Student: This site sets a mixed chemical problem: an oily patch of phenylalanine, isoleucine, leucine and methionine, broken up by acidic residues and a lysine-rich loop. The target is the MPN domain-containing protein from the jellyfish Clytia hemisphaerica, and the binder is a 70-residue miniprotein.
Target sequence: MASQNTCVKQVLIHPTALFTIIDSYERRNEDAKRVIGTLLGRVEKNGVVEVTNCFTVPHVETQDEVALDKEYAISMLDLHKQASRTEDIVGWFATSDDVTDHSTLIHEYYSIATDNPIHFTVDTQMKNGRMAMKAYVSSTMGVPGGTTGLIFTPIPHQSNTKKLKLSG
Starting binder: SEEEKLAKIKYYKKGSRALIRFMGKNGVHSEDIEIIDEVLDEIDENDPASYKKVAEALQKAVNTLLGLPV

In silico complex, binder last:
């Protein structure tokens, strides 16, 4: 049985955060298949997570292993929080069409860094002529007294609406 | 502040062009993209009154990227 998840109903990403993701993907190392990074923003009332900014985190992936540069992630988070005191870590992103085998390990790191992190996937391959985005929260799965697994649960039925901030 | 608006105008214009180039590299072409490019060419980065126009252009570029109504 999955544990009680957060009540995240919707993820709203600012266009500037989306620019950063796409720009990072375009500038990735030649041998990198994707970009992974930290999402910044605010958890609003009524289950809305607003993503206002992000930064990439260097990583190494092999078939069996993924490792993030955690010192970089911590340093960059501190710099961003000093520049914008209303932004805090809300989760992480990857430029993938969906969750992957390594997503559980990465999500465990972000679960230490913040409560109930979201995971956001961005399909930079633009399948079907558009850039698909998916958002997830995690739940635990297991039997009483047994091993516990981590399951990614799609954000509930409500639309993952993009928010453009037009005010100054 | 006016200075914050000018910085956002420059950033939004740069971001909008980057999205358009990304779409083109991935084979997405439309009349909407051409119109957005023309609007961006006319934006004066040093005029704070351009803020609303560049923000609207950015919204249209994002909508096109995501396959949403422009």
């Amino acid at each position: 049985m999955a544990s009680q998840n957060t009540c995240v109903k919707q993820v709203l990403i600012h266009p500037t955060a989306l620019f950063t993701i796409i720009d990072s993907y375009e500038r990735r190392n030649e041998d990198a298949k994707r970009v992974i990074g930290t999402l910044l923003g605010r958890v609003e009332k009524n289950g809305v997570v607003e993503v206002t900014n992000c930064f990439t985190v260097p990583h190494v992936e092999t078939q069996d292993e993924v490792a993030l540069d955690k010192e970089y992630a911590i340093s960059m988070l501190d710099l961003h929080k000093q520049a914008s005191r209303t932004e805090d870590i809300v989760g992480w992103f990857a430029t993938s069409d969906d969750v992957t085998d390594h997503s559980t390990l990465i999500h465990e790191y972000y679960s230490i860094a913040t409560d109930n992190p979201i995971h956001f996937t961005v399909d930079t391959q633009m399948k079907n002529g558009r850039m698909a985005m998916k958002a997830y929260v995690s739940s635990t799965m297991g039997v009483p007294g047994g091993t516990t697994g981590l399951i990614f649960t799609p954000i509930p039925h409500q639309s993952n609406t993009k928010k453009l901030k037009l005010s100054g | 502040s006016e200075e914050e608006k000018l910085a956002k105008i420059k950033y939004y214009k740069k971001g909008s062009r980057a999205l358009i180039r990304f779409m083109g590299k991935n084979g997405v072409h439309s009349e909407d993209i051409e119109i957005i490019d023309e609007v961006l060419d006319e934006i004066d980065e040093n005029d704070p009154a351009s803020y609303k126009k560049v923000a609207e252009a950015l919204q249209k570029a994002v909508n096109t990227l995501l396959g949403l109504p422009v």
How does the starting binder meet that patch?

Tutor: With two helices. On the first, Tyr11, Tyr12, Leu19 and Phe22 face the target's Thr16, Phe19 and Ile22, while Lys25 pairs with the target's Glu26. On the third, Leu58, Val62, Leu65 and Leu66 cover the target's Pro15, Phe19, Met131 and Met133. Structures and binding changes here are all computed by a prediction model; none is a laboratory measurement. Each step alters the best design so far, the parent.

Student: The first step is p.Tyr12Gln/p.Leu19Lys. In the parent, Tyr12 touches the target's Thr16 and Leu19 touches its Phe19. Would you keep this variant or drop it?

Tutor: Drop it; predicted binding suffers badly, and the parent stays. The model settles on no reliable arrangement, so the new contacts can't be read. A charged lysine is probably a poor replacement for an oily leucine beside Phe19, but the two substitutions aren't separated.

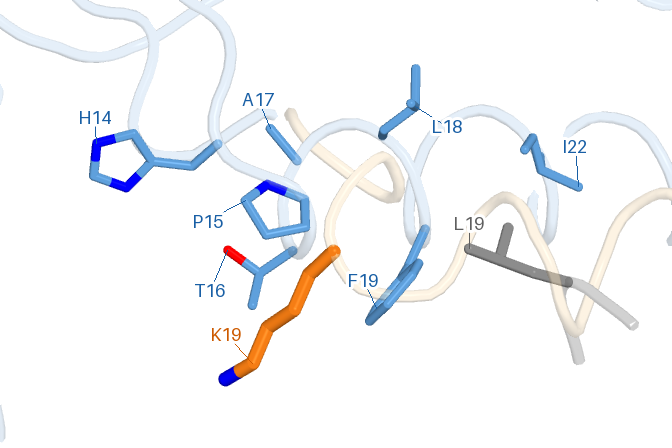
Close-up of p.Leu19Lys laid onto the earlier design's pose, with target residues including Phe19 and Ile22; old side chain gray, new one orange, target blue. These views use one predicted model apiece and draw its polar contacts as dashes; the text goes by what most predictions agree on, which may be fewer bonds.

Student: Next is p.Ser16Leu/p.Phe22Gln. Ser16 has no lasting contact, while Phe22 touches the target's Ile22, Glu26, Thr124 and Met126. Would this be predicted to be an affinity-maturing change?

Tutor: No, it erodes predicted affinity severely, so the parent stays. Leu16 does reach the target's Phe19, and Gln22 hydrogen-bonds to the backbone of Thr124. But Gln22 no longer meets Ile22 or Met126, and Leu65 loses its backbone hydrogen bond with the target's Met131. Probably a polar glutamine can't replace an aromatic ring among oily neighbors.

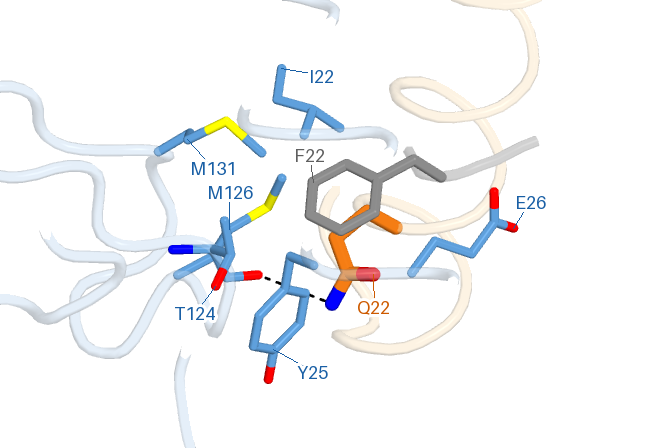
Close-up of p.Phe22Gln with target residues Ile22, Tyr25, Glu26, Thr124, Met126 and Met131.

Student: Then p.Leu19Lys/p.Gly67Gln. Leu19 sits against the target's Phe19, and Gly67 only grazes its Arg130. Can you tell me whether predicted binding gets worse or better?

Tutor: Much worse, most likely, and the parent stays. Again there is no dependable pose to read. Lysine's charge beside Phe19 is the likelier problem, since it is common to both failed steps, though it has a companion each time.

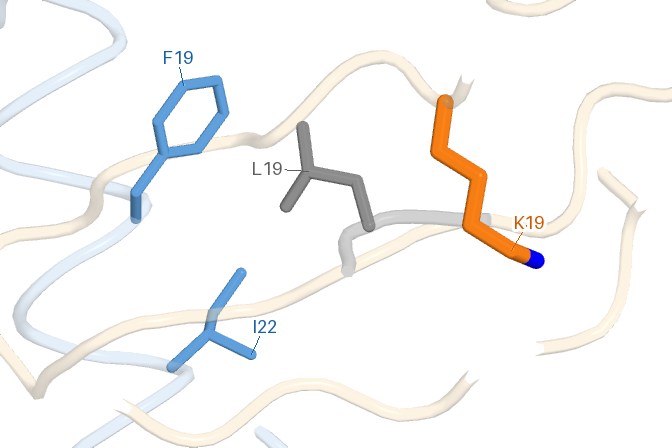
Close-up of p.Leu19Lys laid onto the earlier design's pose, with target residues Phe19 and Ile22.

Student: The next step is p.Lys5Ile/p.Lys13Arg, both on the first helix and neither in steady contact with the target. Keep it or drop it?

Tutor: Keep it; predicted binding improves greatly, and this becomes the parent. Neither new residue touches the target steadily. The gains are on the third helix: Ala55's backbone hydrogen-bonds to the target's Thr161, Leu58 touches Thr161, and Gln59 hydrogen-bonds to the backbone of Ser159. How the substitutions bring that about, the contacts don't say.

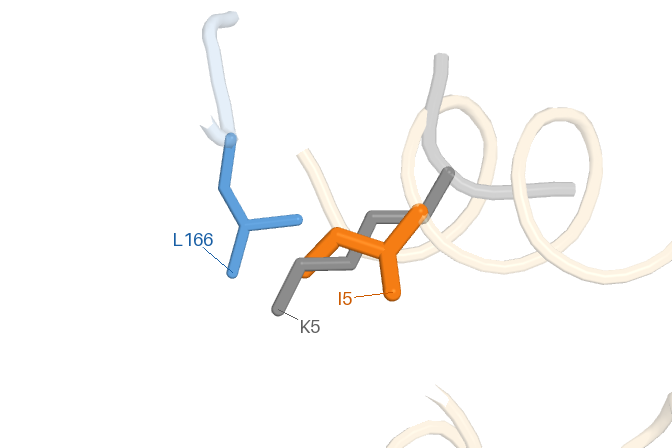
Close-up of p.Lys5Ile with target residue Leu166.

Student: On that parent comes p.Ala18Ile/p.Lys52Asp. Neither Ala18 nor Lys52 has a steady contact. Is this predicted to be an affinity-maturing change?

Tutor: Yes, it matures predicted affinity, and it becomes the parent. Ile18 now touches the target's Asp23, and Asp52 lightly meets its Lys163. Leu19 also gains Ile22, and Ile5 gains Leu166, while the contacts with Thr161 from Ala55 and Leu58 are lost. An acidic residue plausibly suits the lysine-rich loop better than another lysine, but the pair shares the credit.

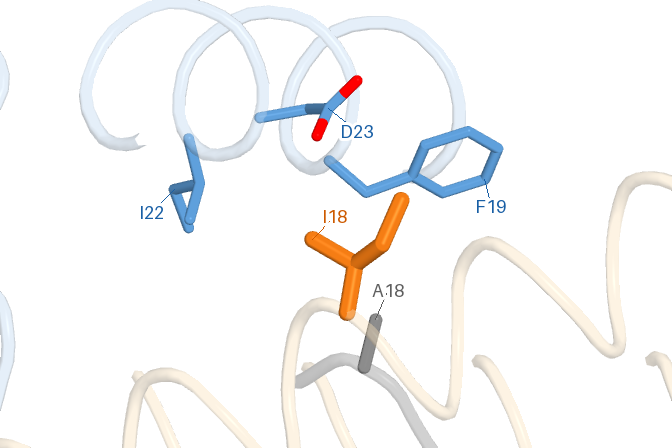
Close-up of p.Ala18Ile with target residues Phe19, Ile22 and Asp23.

Student: Now p.Leu19Ile/p.Asn26His. Leu19 touches the target's Phe19 and Ile22; Asn26 touches its Met126. Is predicted binding worse or better?

Tutor: Much worse, most likely; the parent stays. No trustworthy pose emerges. Isoleucine is as oily as leucine but branches differently, so shape may matter at position 19. The histidine could equally be to blame.

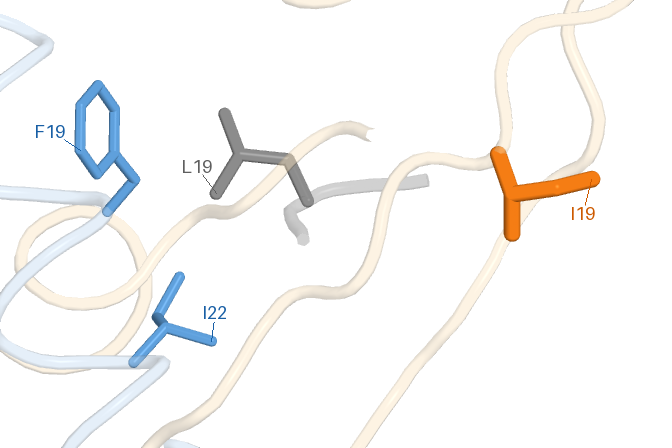
Close-up of p.Leu19Ile laid onto the earlier design's pose, with target residues Phe19 and Ile22.

Student: What about p.Ile5Val/p.Asp52Glu? Ile5 touches the target's Leu166, and Asp52 lightly meets its Lys163. Keep or drop?

Tutor: Drop it; predicted binding suffers badly, and the parent stays. Both swaps are conservative: valine is slightly smaller, and glutamate keeps the charge on a longer chain. With no firm pose, the contacts leave the size of this loss unexplained.

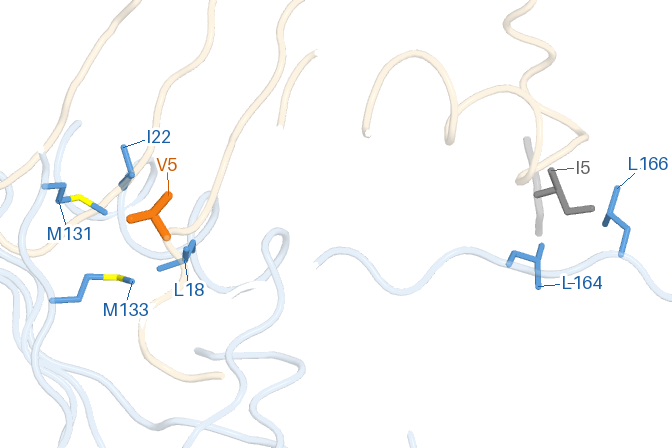
Close-up of p.Ile5Val laid onto the earlier design's pose, with target residues including Met131, Leu164 and Leu166.

Student: The next step is p.Phe22Tyr/p.Leu66Tyr. Phe22 touches the target's Ile22, Tyr25, Glu26, Thr124 and Met126; Leu66 touches its Met131 and Met133. Would this be predicted to mature affinity?

Tutor: No, it erodes predicted affinity, though less drastically than the steps that lose their pose. The parent stays. Tyr22 keeps most contacts and hydrogen-bonds to the backbone of Thr124. Tyr66 hydrogen-bonds to the target's His157 but leaves Met131. Perhaps added polarity costs more here than the new hydrogen bonds return; which tyrosine matters more is unknown.

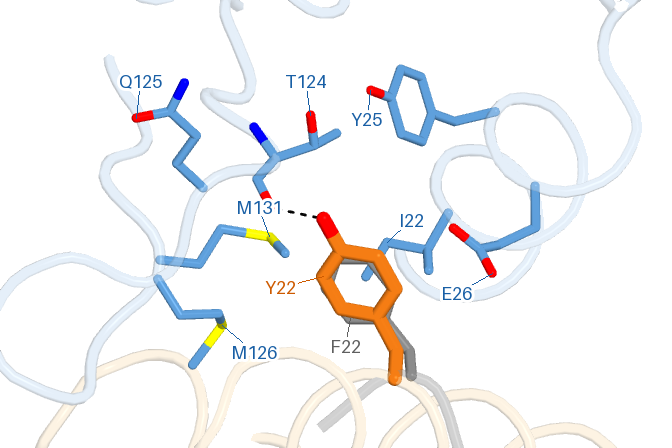
Close-up of p.Phe22Tyr with target residues including Ile22, Tyr25, Thr124, Met126 and Met131.

Student: Then p.Gly15Asn/p.Phe22Leu/p.Leu66Glu. Gly15 brushes the target's Phe19, while Phe22 and Leu66 hold the contacts just described for the parent. Worse or better, by prediction?

Tutor: Much worse, most likely, so the parent stays. Asn15 gains a proper contact with Phe19, and Glu66 hydrogen-bonds to the target's Ser159 while keeping Met133. Leu22, however, retains only Tyr25. Leucine is smaller than phenylalanine and probably covers less, but the three substitutions can't be told apart.

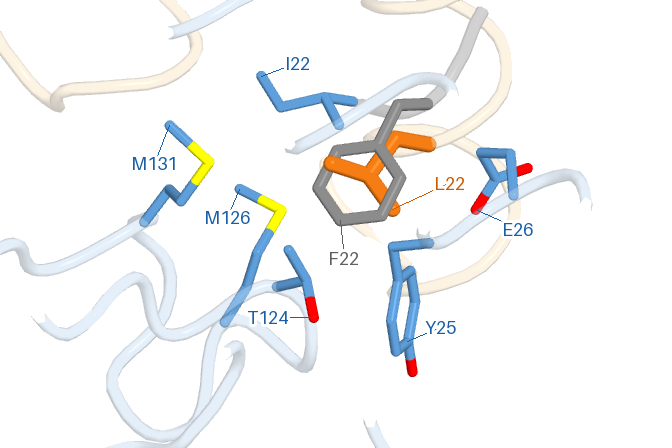
Close-up of p.Phe22Leu with target residues Ile22, Tyr25, Glu26, Thr124, Met126 and Met131.

Student: Next, p.Tyr11Lys/p.Leu58Asn/p.Val62Ala. Tyr11 touches the target's Thr16 and Phe19 and hydrogen-bonds to Thr20. Leu58 touches Pro15 and Phe19, and Val62 touches Pro15. Keep or drop?

Tutor: Drop it; predicted binding suffers badly, and the parent stays. Lys11 merely skims Thr16 and Phe19, Asn58 still meets Pro15 and Phe19, and Ala62 trades Pro15 for a faint touch on Leu18. The likely cost is polar or charged side chains replacing larger oily or aromatic ones, with no single culprit identified.

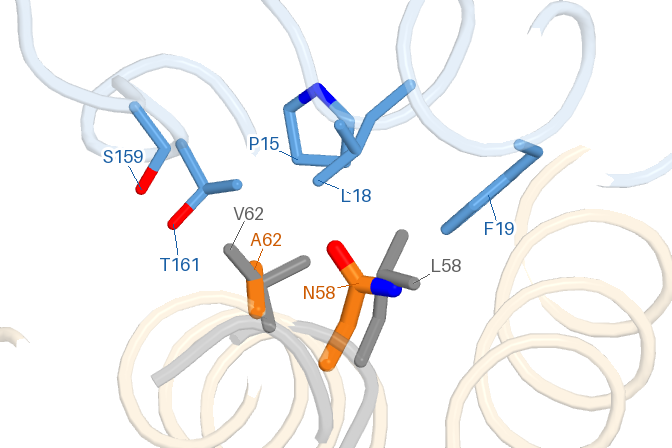
Close-up of p.Leu58Asn/p.Val62Ala with target residues Pro15, Leu18, Phe19, Ser159 and Thr161.

Student: And p.Tyr11Gln/p.Leu19Ile? Tyr11 has the contacts you just heard, and Leu19 touches the target's Phe19 and Ile22. Predicted to be affinity-maturing?

Tutor: No, it erodes predicted affinity severely; the parent stays. The pose is too uncertain to interpret. Glutamine lacks tyrosine's aromatic ring, which may matter beside Phe19, but Ile19 changes at the same time.

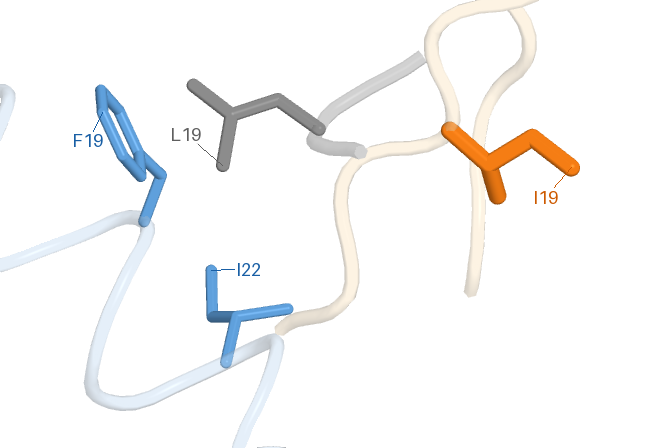
Close-up of p.Leu19Ile laid onto the earlier design's pose, with target residues Phe19 and Ile22.

Student: The next step is p.Leu19Glu/p.Val28Ile/p.Ala55Glu. Leu19 is against the target's Phe19 and Ile22, Val28 touches Met126 and Gly129, and Ala55 grazes Thr161. Is predicted binding worse or better?

Tutor: Much worse, most likely, and the parent stays. The model again gives no usable contacts. Placing a negative charge against Phe19 and Ile22 is a plausible cause, but the other two substitutions aren't cleared.

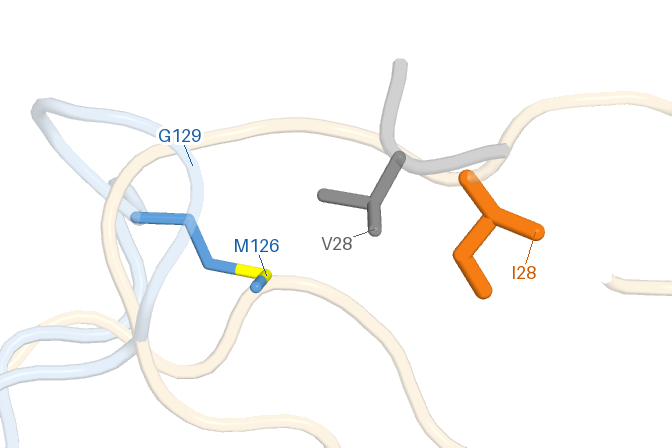
Close-up of p.Val28Ile laid onto the earlier design's pose, with target residues Met126 and Gly129.

Student: Now p.Tyr11Trp/p.Tyr51Phe. Tyr11 touches the target's Thr16 and Phe19 and hydrogen-bonds to Thr20; Tyr51 touches Leu164 and hydrogen-bonds to its backbone. Keep or drop?

Tutor: Drop it; predicted binding suffers, though not drastically, and the parent stays. Trp11 gains the target's Pro15 and Leu164, yet Phe51 has no steady contact left. Phenylalanine lacks the hydroxyl needed for Tyr51's hydrogen bond, which may explain part of the loss.

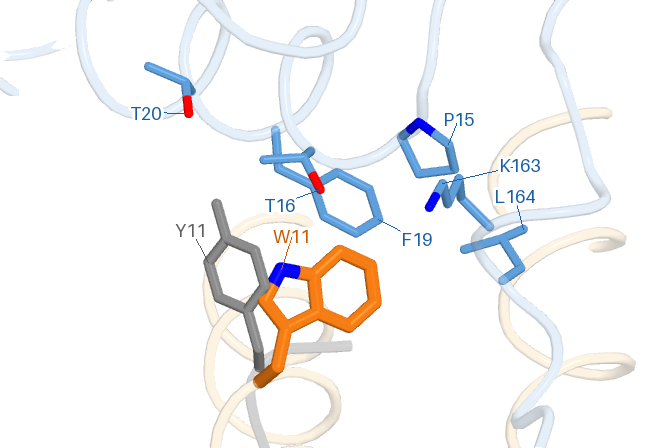
Close-up of p.Tyr11Trp with target residues including Pro15, Thr16, Phe19 and Leu164.

Student: What of p.Ile5Lys/p.Tyr11Arg? Ile5 touches the target's Leu166, and Tyr11 has its usual contacts with Thr16, Phe19 and Thr20. Would this be predicted to mature affinity?

Tutor: No, predicted affinity stays about flat, so the parent stays. Lys5 only skims Leu166, and Arg11 keeps Phe19 but loses Thr16 and Thr20. Arginine's long chain may preserve enough contact with Phe19. The result also suggests that Ile5's contact isn't indispensable.

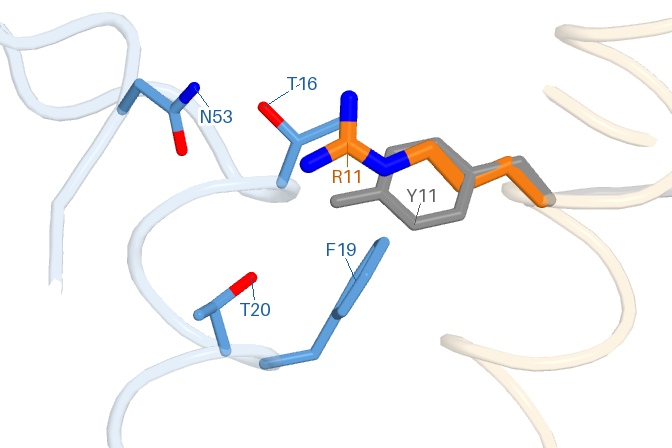
Close-up of p.Tyr11Arg with target residues Thr16, Phe19, Thr20 and Asn53.

Student: Then p.Tyr11Asp/p.Phe22Trp, with Tyr11 as before and Phe22 against the target's Ile22, Tyr25, Glu26, Thr124 and Met126. Worse or better, by prediction?

Tutor: Much worse, most likely; the parent stays. Asp11 scarcely reaches Phe19. Trp22 picks up Met131 but gives up Tyr25 and Met126. A short, charged aspartate probably offers little to an aromatic neighbor, and the larger tryptophan may fit less well, but their shares are unknown.

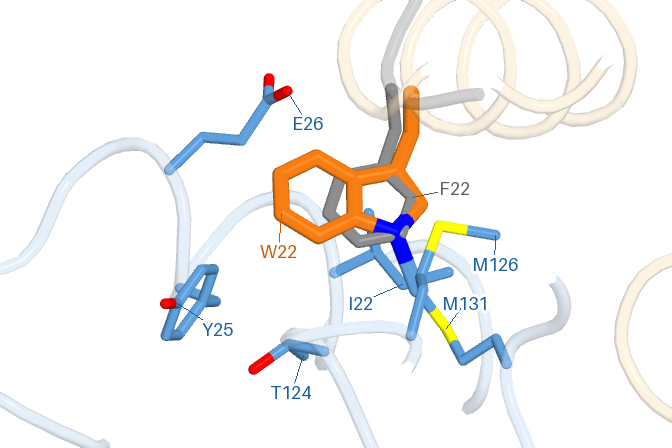
Close-up of p.Phe22Trp with target residues Ile22, Tyr25, Glu26, Thr124, Met126 and Met131.

Student: Next is p.Met23Leu/p.Ile35Lys/p.Val62Ala. Met23 grazes the target's Met126, Ile35 has no steady contact, and Val62 touches Pro15. Keep it or drop it?

Tutor: Keep it; predicted binding improves, and this becomes the parent. Leu23 still grazes Met126, Lys35 remains without contact, and Ala62 keeps Pro15. Leu65 gains the target's Ile22, while Ile5 loses Leu166. These small shifts don't clearly explain the gain, but alanine at 62 is evidently tolerated in this combination.

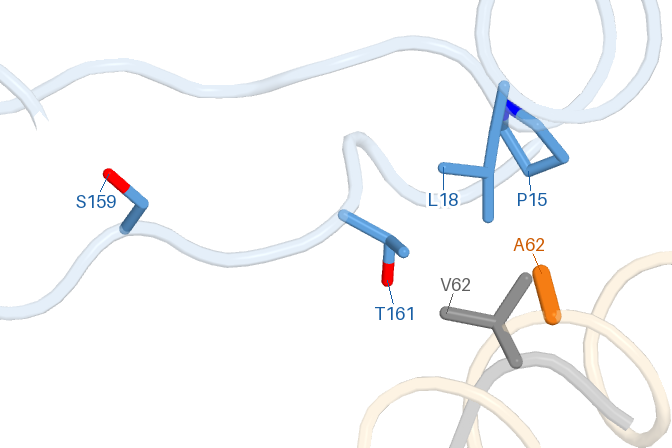
Close-up of p.Val62Ala with target residues Pro15, Leu18, Ser159 and Thr161.

Student: On the new parent, p.Leu19Tyr/p.Asn26Gln. Leu19 touches the target's Phe19 and Ile22, and Asn26 touches Met126. Predicted to be affinity-maturing?

Tutor: No, it erodes predicted affinity severely, and the parent stays. No reliable pose is available. Tyrosine is bulkier than leucine and may not fit the same space, though Gln26 could contribute.

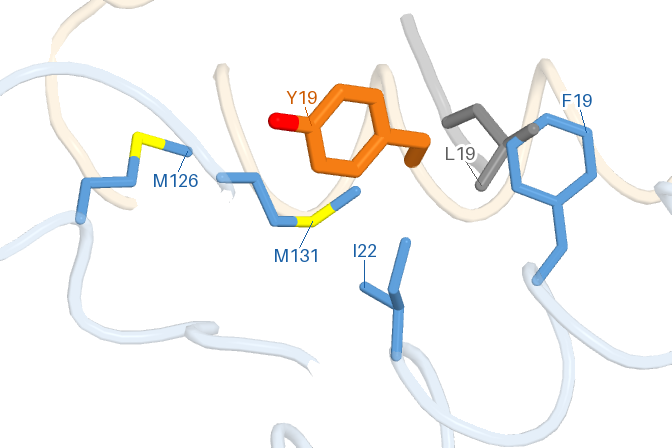
Close-up of p.Leu19Tyr with target residues Phe19, Ile22, Met126 and Met131.

Student: And p.Tyr12Gln/p.Leu65Val? Tyr12 touches the target's Thr16 and Leu164. Leu65 touches Ile22, Met126 and Met131, and shares a backbone hydrogen bond with Met131. Is predicted binding worse or better?

Tutor: Worse, most likely, so the parent stays. Gln12 only skims Leu164. Val65 keeps the backbone hydrogen bond and Met131 but loses Ile22 and Met126. Valine's smaller side chain probably covers less, with Gln12 perhaps adding to the loss.

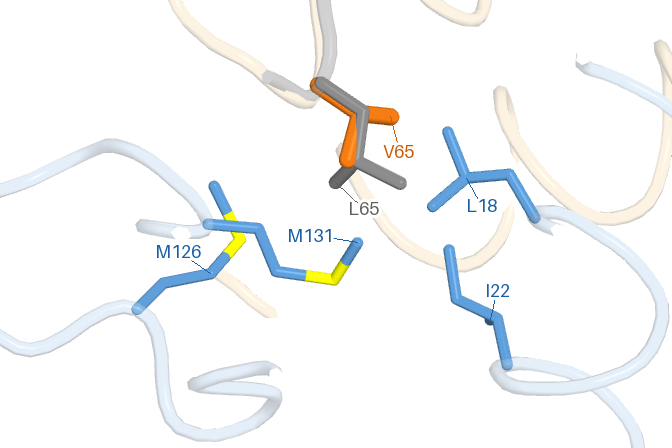
Close-up of p.Leu65Val with target residues Leu18, Ile22, Met126 and Met131.

Student: Which design stands at the end?

Tutor: The parent from p.Met23Leu/p.Ile35Lys/p.Val62Ala, which also carries p.Lys5Ile/p.Lys13Arg and p.Ala18Ile/p.Lys52Asp. It is predicted to bind far better than the starting binder.
Final binder: SEEEILAKIKYYRKGSRILIRFLGKNGVHSEDIEKIDEVLDEIDENDPASYDKVAEALQKAANTLLGLPV

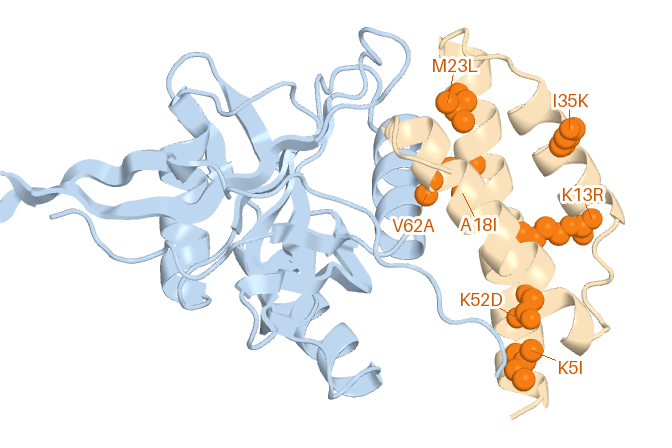
The whole final complex, target pale blue and binder pale orange, with side chains that differ from the start as orange spheres.

Student: So what does this target want from a binder?

Tutor: The predictions favor an oily first helix. Leucine at 19, against the target's Phe19 and Ile22, is the clearest case: lysine, isoleucine, glutamate and tyrosine all accompany large predicted losses, though never alone. Phenylalanine at 22 also looks best kept, since glutamine, leucine, tryptophan and, less severely, tyrosine all come with losses.

Position 11 is more forgiving. Tyrosine suits it, and arginine holds level in one pairing, but lysine, glutamine and aspartate appear in steps that fall far. Tyrosine at 12 seems preferable to glutamine, again with companions clouding the case.

On the third helix, the predictions favor leucine at 65 and 66 over the alternatives tried, facing the target's methionines, while alanine suffices at 62. Aspartate at 52 suits the lysine-rich loop, and in the final model it also hydrogen-bonds to the target's Ser167. Lys25, paired with the target's Glu26, is never varied, so its value is untested.

What to avoid is charge or polarity where the binder meets Phe19, Ile22 and the methionines, and assuming that any oily residue will do. Some gains also come from substitutions that barely touch the target, and there the contacts offer no firm rule.